The target was an NAD(P)-binding domain-containing protein from Lactobacillaceae. Its sequence, which may represent a single domain, was: MVFVSTVDHEVDNPITKNVIETVKSNKKARVIAANVLGIYDEVPGAFGQWNAEQIGPKGLATARNSDQLLAESGVKYTTLRLPWLNDRNEIKYSITTRNEIYNGVSVSRESVADFILKLINDPNLYVKESIGIADPDTQGNDRPVY

The site consisted mostly of loops, with a few helical residues alongside. It was addressed by an antibody Fv with these starting heavy and light chains: VH: QVQLQESGPGLVKPSETLSLTCTVSGFIDIYKKFHWVRQAPGKGLEWLGVIGYDERTNYNTPFTSRLTISVDTSKNQFSLKLSSVTAADTAVYYCARQEYAILEHWGQGTLVTVSS VL: EIVLTQSPDFQSVTPKEKVTITCRASQSVSNALHWYQQKPDQSPKLLIKHASTLESGIPSRFSGSGSGTDFTLTINSLEAEDAATYYCQQSNKYPLTFGQGTKLEIK

This is the structural model for those sequences.
């Protein structure tokens, strides 16, 4: 299993391409790749607009292309779309797919770790899927919650 | 600047399939989402569904068995097919492009009449 | 699904007066609530996005407020060209839904 904790914002996505090549040569390896919110225009409200402005059009375009490369590669991958994380001592989240409206503005680092452990323990869970993770009780804020 | 234009037959017979195309001009981001909305004469707006250029869709519940939305990225077009139409499907049909999850850009609409 | 209920359905108003239209959601939509104006034989036109943000090119006499379940569109000092049907629309959950509309006429 390969976990990519950094979003590939570089032109032509060399990190994403190298990960794909490495996983293909090792057969049956799985990629879990971090990405940003808004790559499918899925984040509603004033928070969605603020998120897009913070990342910028170039950052969104490269992040989208990284996800596209994974989707076209044929590798076993799961994209994790992450908000601004906080250090609250809790496990509290829900998930949304790429064709669902994102629900929240923040999530704790412990919650993300809990979800990643679920993916590790079930190697077929959300394969070839893009998952947004958030605390749904944070929905309605214009900014991340810390 | 984005422009949207609906096209298709203005008259469809009952039990047949209504088929419309929305042509999108201007700069197109591959991850933008496109919607169909209709309005029966004298009635309110009704959301039908959405498609992204990745071909993933979400349909309003009453239409899940009759509605197909598709995209042709080579032509910058997305289309609507609504099967088994009745007079209740007579409406102005709008296509729209979302911006930050808002239906910000609308076509001018096309009236489709279902009549025998 | 989220039902949006507007009030009133219809209002006949005198120019220069203040008009208030409400939209109530059956469950929270946060600030993902938008307002459209539709004149006869025209497409809907976005007025207010994210509950309270005025769309570029819309006159400042229009304003929006609210969050969660209760939202208001206000027209301060109504103009004759404001005769139209007004819709709220939520983008918080699929299916996207519209209010039933509020028709304004000028006396």

All structures and binding effects described here were predicted by computation, and none was measured. Residues are numbered sequentially along each chain.

In the starting model, heavy CDR3 lay against the target loop running from Tyr40 to Gly45, hydrogen-bonding to Asp41 and reaching the helical residues Gln49 and Ala52. Heavy CDR2 and light CDR3 shared a second target loop, Arg98 to Ile101. Heavy CDR1 met target Arg64, while light CDR1 lay near target Gly140. Each variant was made from the best design so far, the incumbent, and compared with it.

Heavy I30P was predicted to be tolerated, with no clear gain or loss. The CDR1 isoleucine had only grazed target Gln68, and proline made no lasting contact, so little appeared to be at stake. The starting design remained the incumbent.

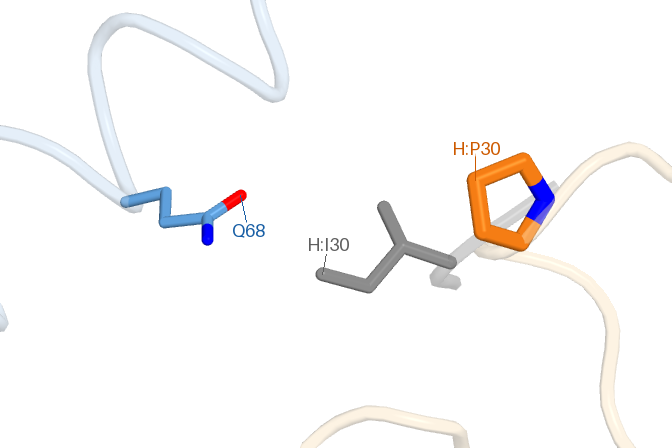
Heavy I30P beside target Gln68, with the old side chain in gray, the new one in orange and the target in blue. Here and below, any dashes link polar atoms that lie close in one sampled model; the text counts only contacts that most of the models share.

Light H50F was expected to hurt and was set aside. The CDR2 histidine had rested against target Gly45 and Ala46, whereas phenylalanine lay against Pro44 and Gly45. Hydrogen bonds also disappeared elsewhere, from heavy Tyr31, heavy Thr57 and light Asn31 to target Gln68, Asn99 and Asp142, respectively. The larger, nonpolar ring may have altered how the whole Fv sat.

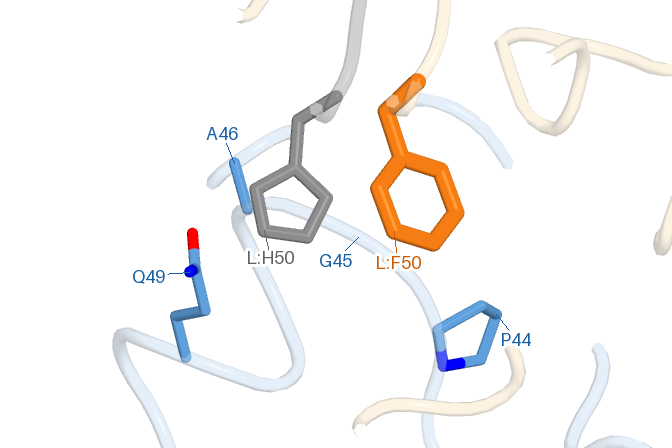
Light H50F with target Pro44, Gly45, Ala46 and Gln49.

Heavy A101V was predicted to be advantageous and became the incumbent. In CDR3, alanine had touched target Pro44 and made a backbone hydrogen bond to Asp41. Valine lacked that bond but fitted against target Glu42, Pro44 and Ile101, spanning both loops, and heavy Tyr100 gained contact with target Gly48. The broader nonpolar packing probably outweighed both the missing bond and a lost salt bridge between heavy Asp29 and target Arg64.

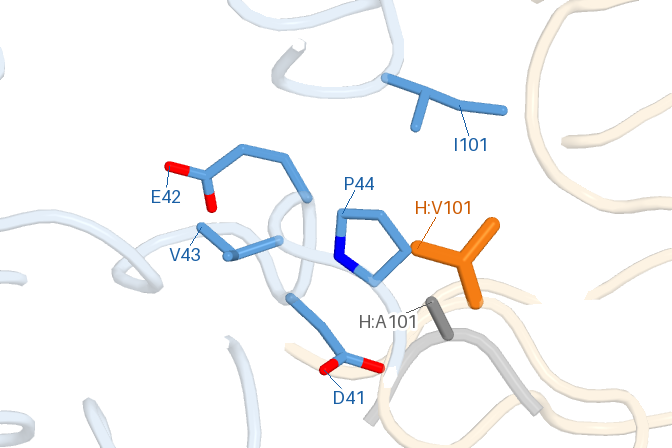
Heavy A101V with target Asp41 to Pro44 and Ile101.

For heavy Q98D, the predicted effect was damaging, and the incumbent stood. The CDR3 glutamine had hydrogen-bonded to both the backbone and the side chain of target Asp41. Aspartate could donate neither bond and placed one negative charge near another, a likely cause of the decline. Light Tyr94 also lost contact with target Glu100.

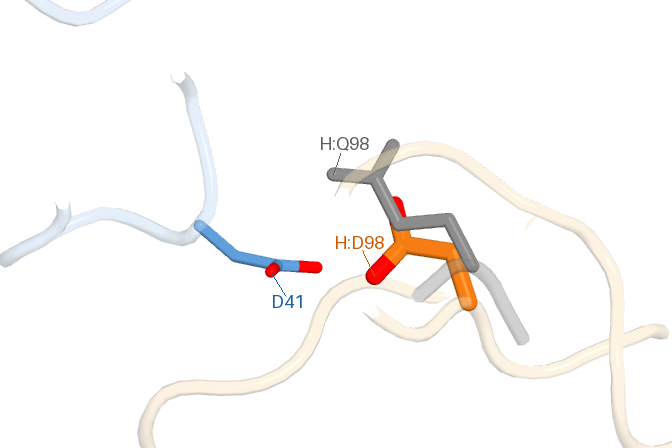
Heavy Q98D beside target Asp41.

Light Y94M was expected to hurt badly and was dropped. This CDR3 tyrosine had lain against target Glu100 and Ile101, but methionine only skimmed Asn99 and Ile101. A flexible chain apparently could not replace the broad ring, despite new contacts elsewhere that included a salt bridge from heavy Asp54 to target Arg64.

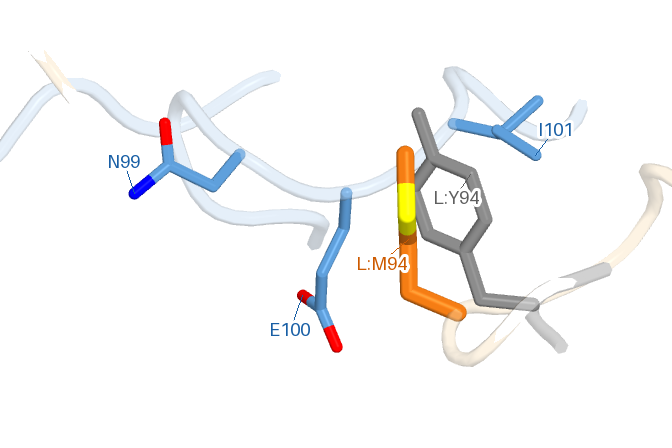
Light Y94M with target Asn99, Glu100 and Ile101.

The combination heavy Y31F + D54F + Y100R was predicted to be severely damaging and was not kept. Heavy Phe31 still met target Arg64 but lacked the tyrosine's hydrogen bond to Gln68. Heavy Phe54 exchanged a salt bridge with target Arg98 for contact with Ala71. Heavy Arg100 preserved the backbone bond to target Asp41 but lost the one to Gly45, along with packing against Gly48, Gln49 and Ala52. Any of these losses could have contributed.

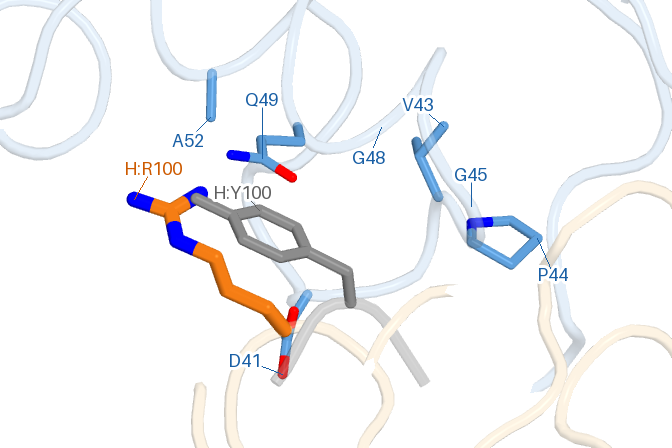
Heavy Y100R with target residues including Asp41, Gly45, Gly48, Gln49 and Ala52.

Heavy Q98N was expected to hurt, leaving the incumbent unchanged. Asparagine still bonded to the side chain of target Asp41 but no longer to its backbone, and light Tyr94 again parted from target Glu100. Charge alone therefore seemed insufficient to explain this position. Aspartate and asparagine are both one methylene shorter than glutamine, suggesting that reach mattered.

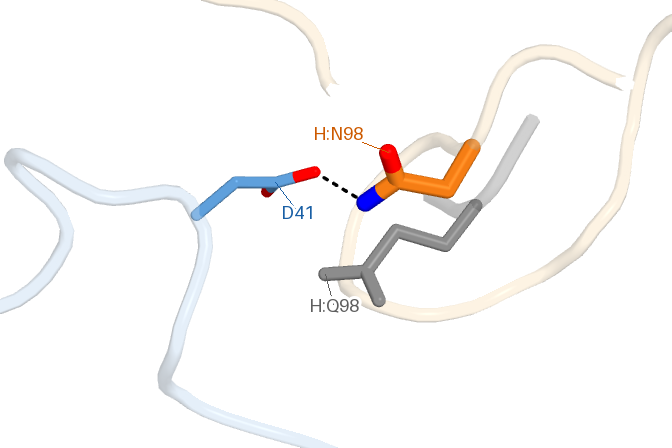
Heavy Q98N beside target Asp41.

Heavy Y100T, predicted to be damaging, was discarded. Threonine held the backbone bond to target Asp41 but gave up the one to Gly45 and the ring's contacts with Gly48, Gln49 and Ala52. It was probably too short to cover that surface. Gains in heavy CDR1, including the restored salt bridge from Asp29 to target Arg64, did not make up the difference.

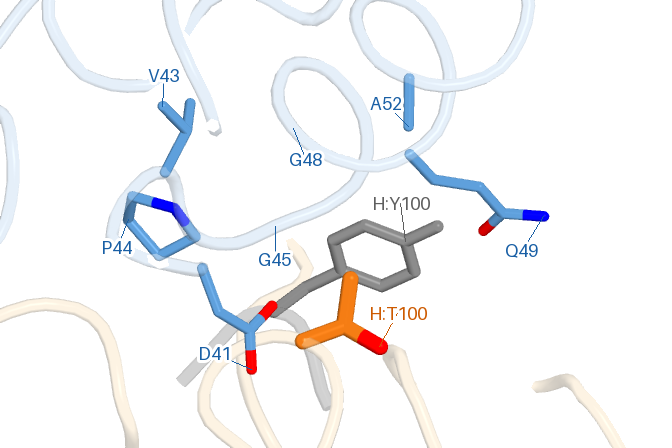
Heavy Y100T with target residues including Asp41, Gly45, Gly48, Gln49 and Ala52.

Heavy R56Y was expected to help and was carried forward with A101V. The CDR2 arginine had pressed against target Arg98 and Asn99, bringing two positive charges together. Tyrosine retained contact with both residues while carrying no charge, so relief of repulsion was the simplest explanation.

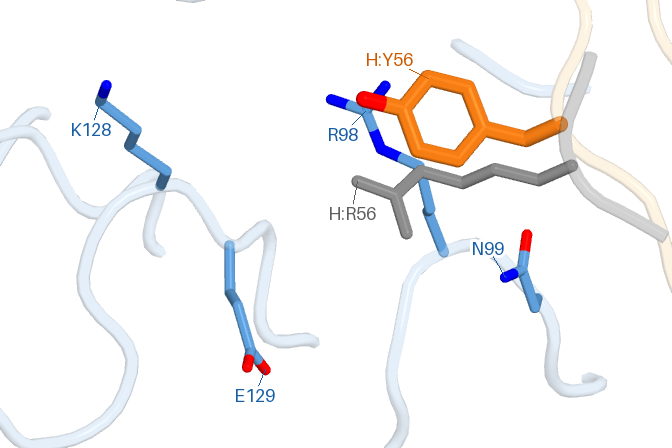
Heavy R56Y with target Arg98, Asn99, Lys128 and Glu129.

With light S91R, the predicted effect was highly damaging, and serine was retained. That small CDR3 residue had made only marginal contact with target Ile101. The arginine variant could not be placed reliably, so its contacts offered no explanation.

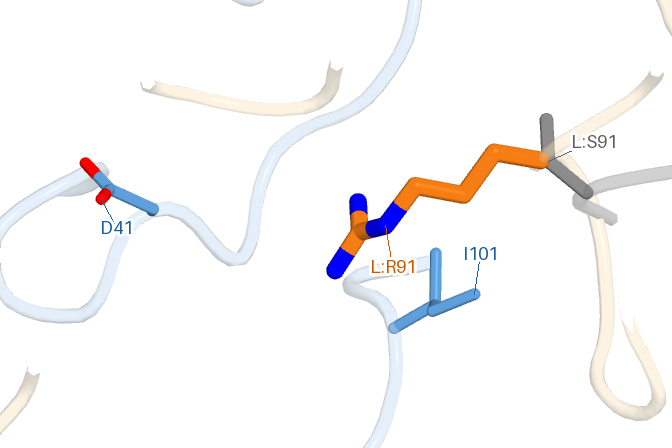
Light S91R with target Asp41 and Ile101.

Heavy Y31G + light S30G + light N31D was predicted to be advantageous, and all three CDR1 mutations entered the incumbent. Heavy Gly31 surrendered the tyrosine's packing against target Arg64, while light position 30 stayed at the fringe of the interface. Light Asn31 had merely brushed target Gly140, but aspartate settled against Gly45 and hydrogen-bonded to the backbone of Ala46. Heavy Lys33 and light His50 gained bonds to the backbone of target Tyr40 and Gly45, respectively, and heavy Val101 reached target Val43. Heavy Tyr100 lost its bond to target Gly45 and its contact with Gly48. A closer overall fit to this loop may have produced the gain, though no single mutation could be credited.

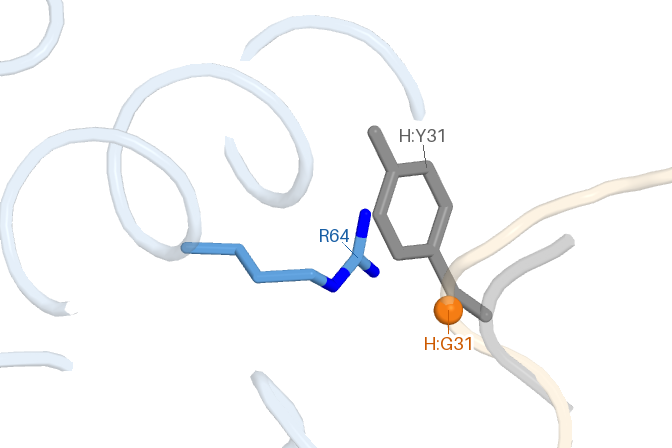
Heavy Y31G beside target Arg64.

Heavy G31A + light D31L + light Y94W was expected to hurt greatly and was rejected. Heavy Ala31, like glycine, scarcely met the target. Light Leu31 lost the aspartate's hold on target Gly45 and Ala46. Light Trp94 still covered target Glu100 and Ile101 and bonded to the backbone of Asn99, while heavy Asn58 lost its own bond there. Among other shifts, heavy Val101 left target Val43 and heavy Tyr100 recovered its contacts with target Gly45 and Gly48. Losing the aspartate and enlarging the ring were both plausible costs, but their effects could not be separated.

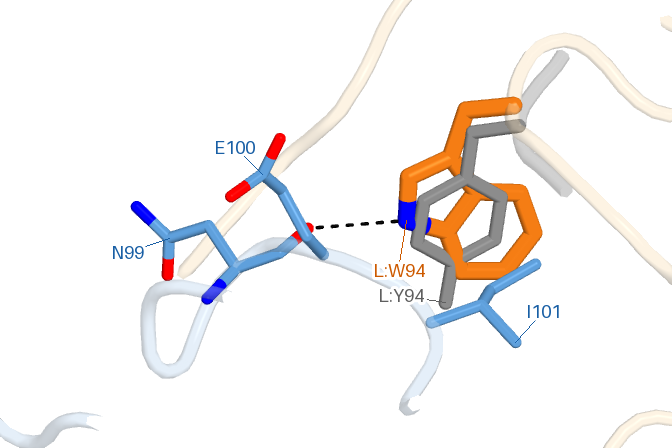
Light Y94W with target Asn99, Glu100 and Ile101.

Heavy Y56W + heavy V101R + light A32T was predicted to be strongly damaging, so the incumbent held. Heavy Trp56 kept contact with target Asn99 but lost the tyrosine's packing and hydrogen bond with Arg98. Heavy Arg101 added bonds to target Asp41, and light Thr32 in CDR1 met target Pro44 more fully than alanine had. However, heavy Thr57 and Asn58 lost their bonds to target Asn99, and heavy Lys33 its packing against target Tyr40. The three larger side chains may have gained local contacts at the expense of the surrounding fit.

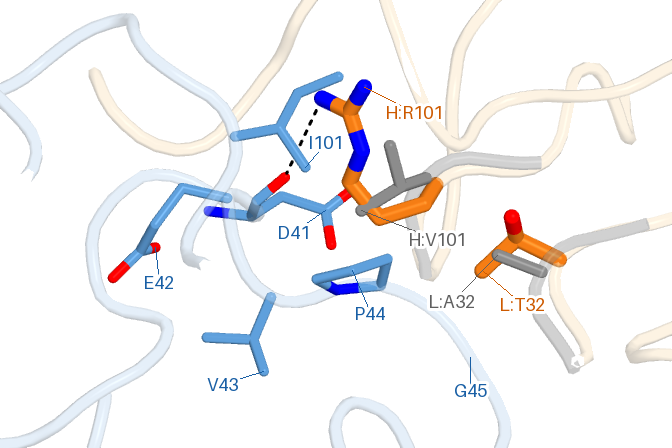
Heavy V101R + light A32T with target Asp41 to Gly45 and Ile101.

Heavy Y100S was expected to hurt severely and was not adopted. Serine lost both the packing against target Gln49 and Ala52 and the backbone bond to Asp41, and light Tyr94 lost contact with target Asn99. As with threonine, a small polar side chain seemed a poor substitute for the ring.

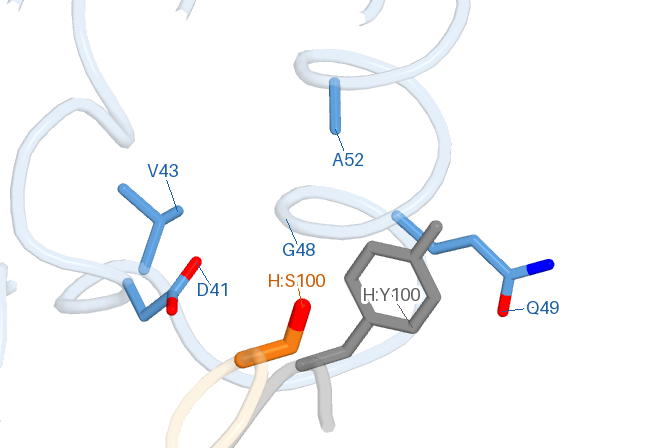
Heavy Y100S with target Asp41, Val43, Gly48, Gln49 and Ala52.

The best design overall carried heavy Y31G + R56Y + A101V and light S30G + N31D. It was predicted to be far better than the start, and its interface was modelled with confidence. Its sequences were: VH: QVQLQESGPGLVKPSETLSLTCTVSGFIDIGKKFHWVRQAPGKGLEWLGVIGYDEYTNYNTPFTSRLTISVDTSKNQFSLKLSSVTAADTAVYYCARQEYVILEHWGQGTLVTVSS VL: EIVLTQSPDFQSVTPKEKVTITCRASQSVGDALHWYQQKPDQSPKLLIKHASTLESGIPSRFSGSGSGTDFTLTINSLEAEDAATYYCQQSNKYPLTFGQGTKLEIK

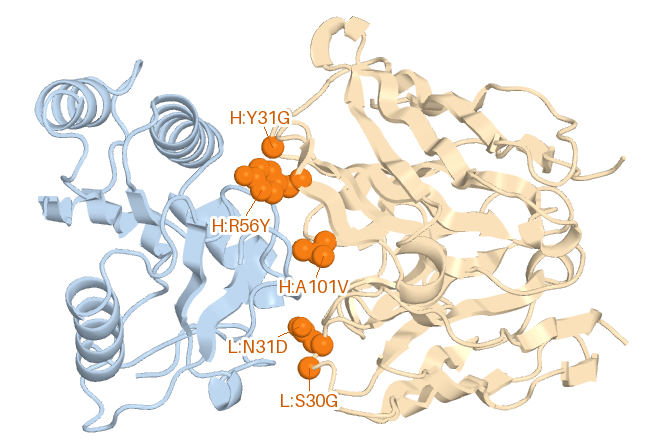
The final complex, with the target in pale blue, the binder in pale orange and side chains that differ from the start as orange spheres.

The predictions favored a binder that held both target loops. They preferred a compact nonpolar valine at heavy 101 between the loops, an amide at heavy 98 long enough to reach both the side chain and backbone of target Asp41, and tyrosine at heavy 100 against the helix. Along target Arg98 to Ile101, they favored tyrosines at heavy 56 and light 94, accompanied by the salt bridge of heavy Asp54 and the hydrogen bonds of heavy Thr57 and Asn58. Near target Gly45 and Ala46, they favored polar side chains, light His50 and light Asp31, the latter supported only together with glycines at heavy 31 and light 30. They argued against like charges beside target Asp41 or Arg98, shorter side chains at heavy 98 or 100, loss of the ring at light 94, and arginine at light 91.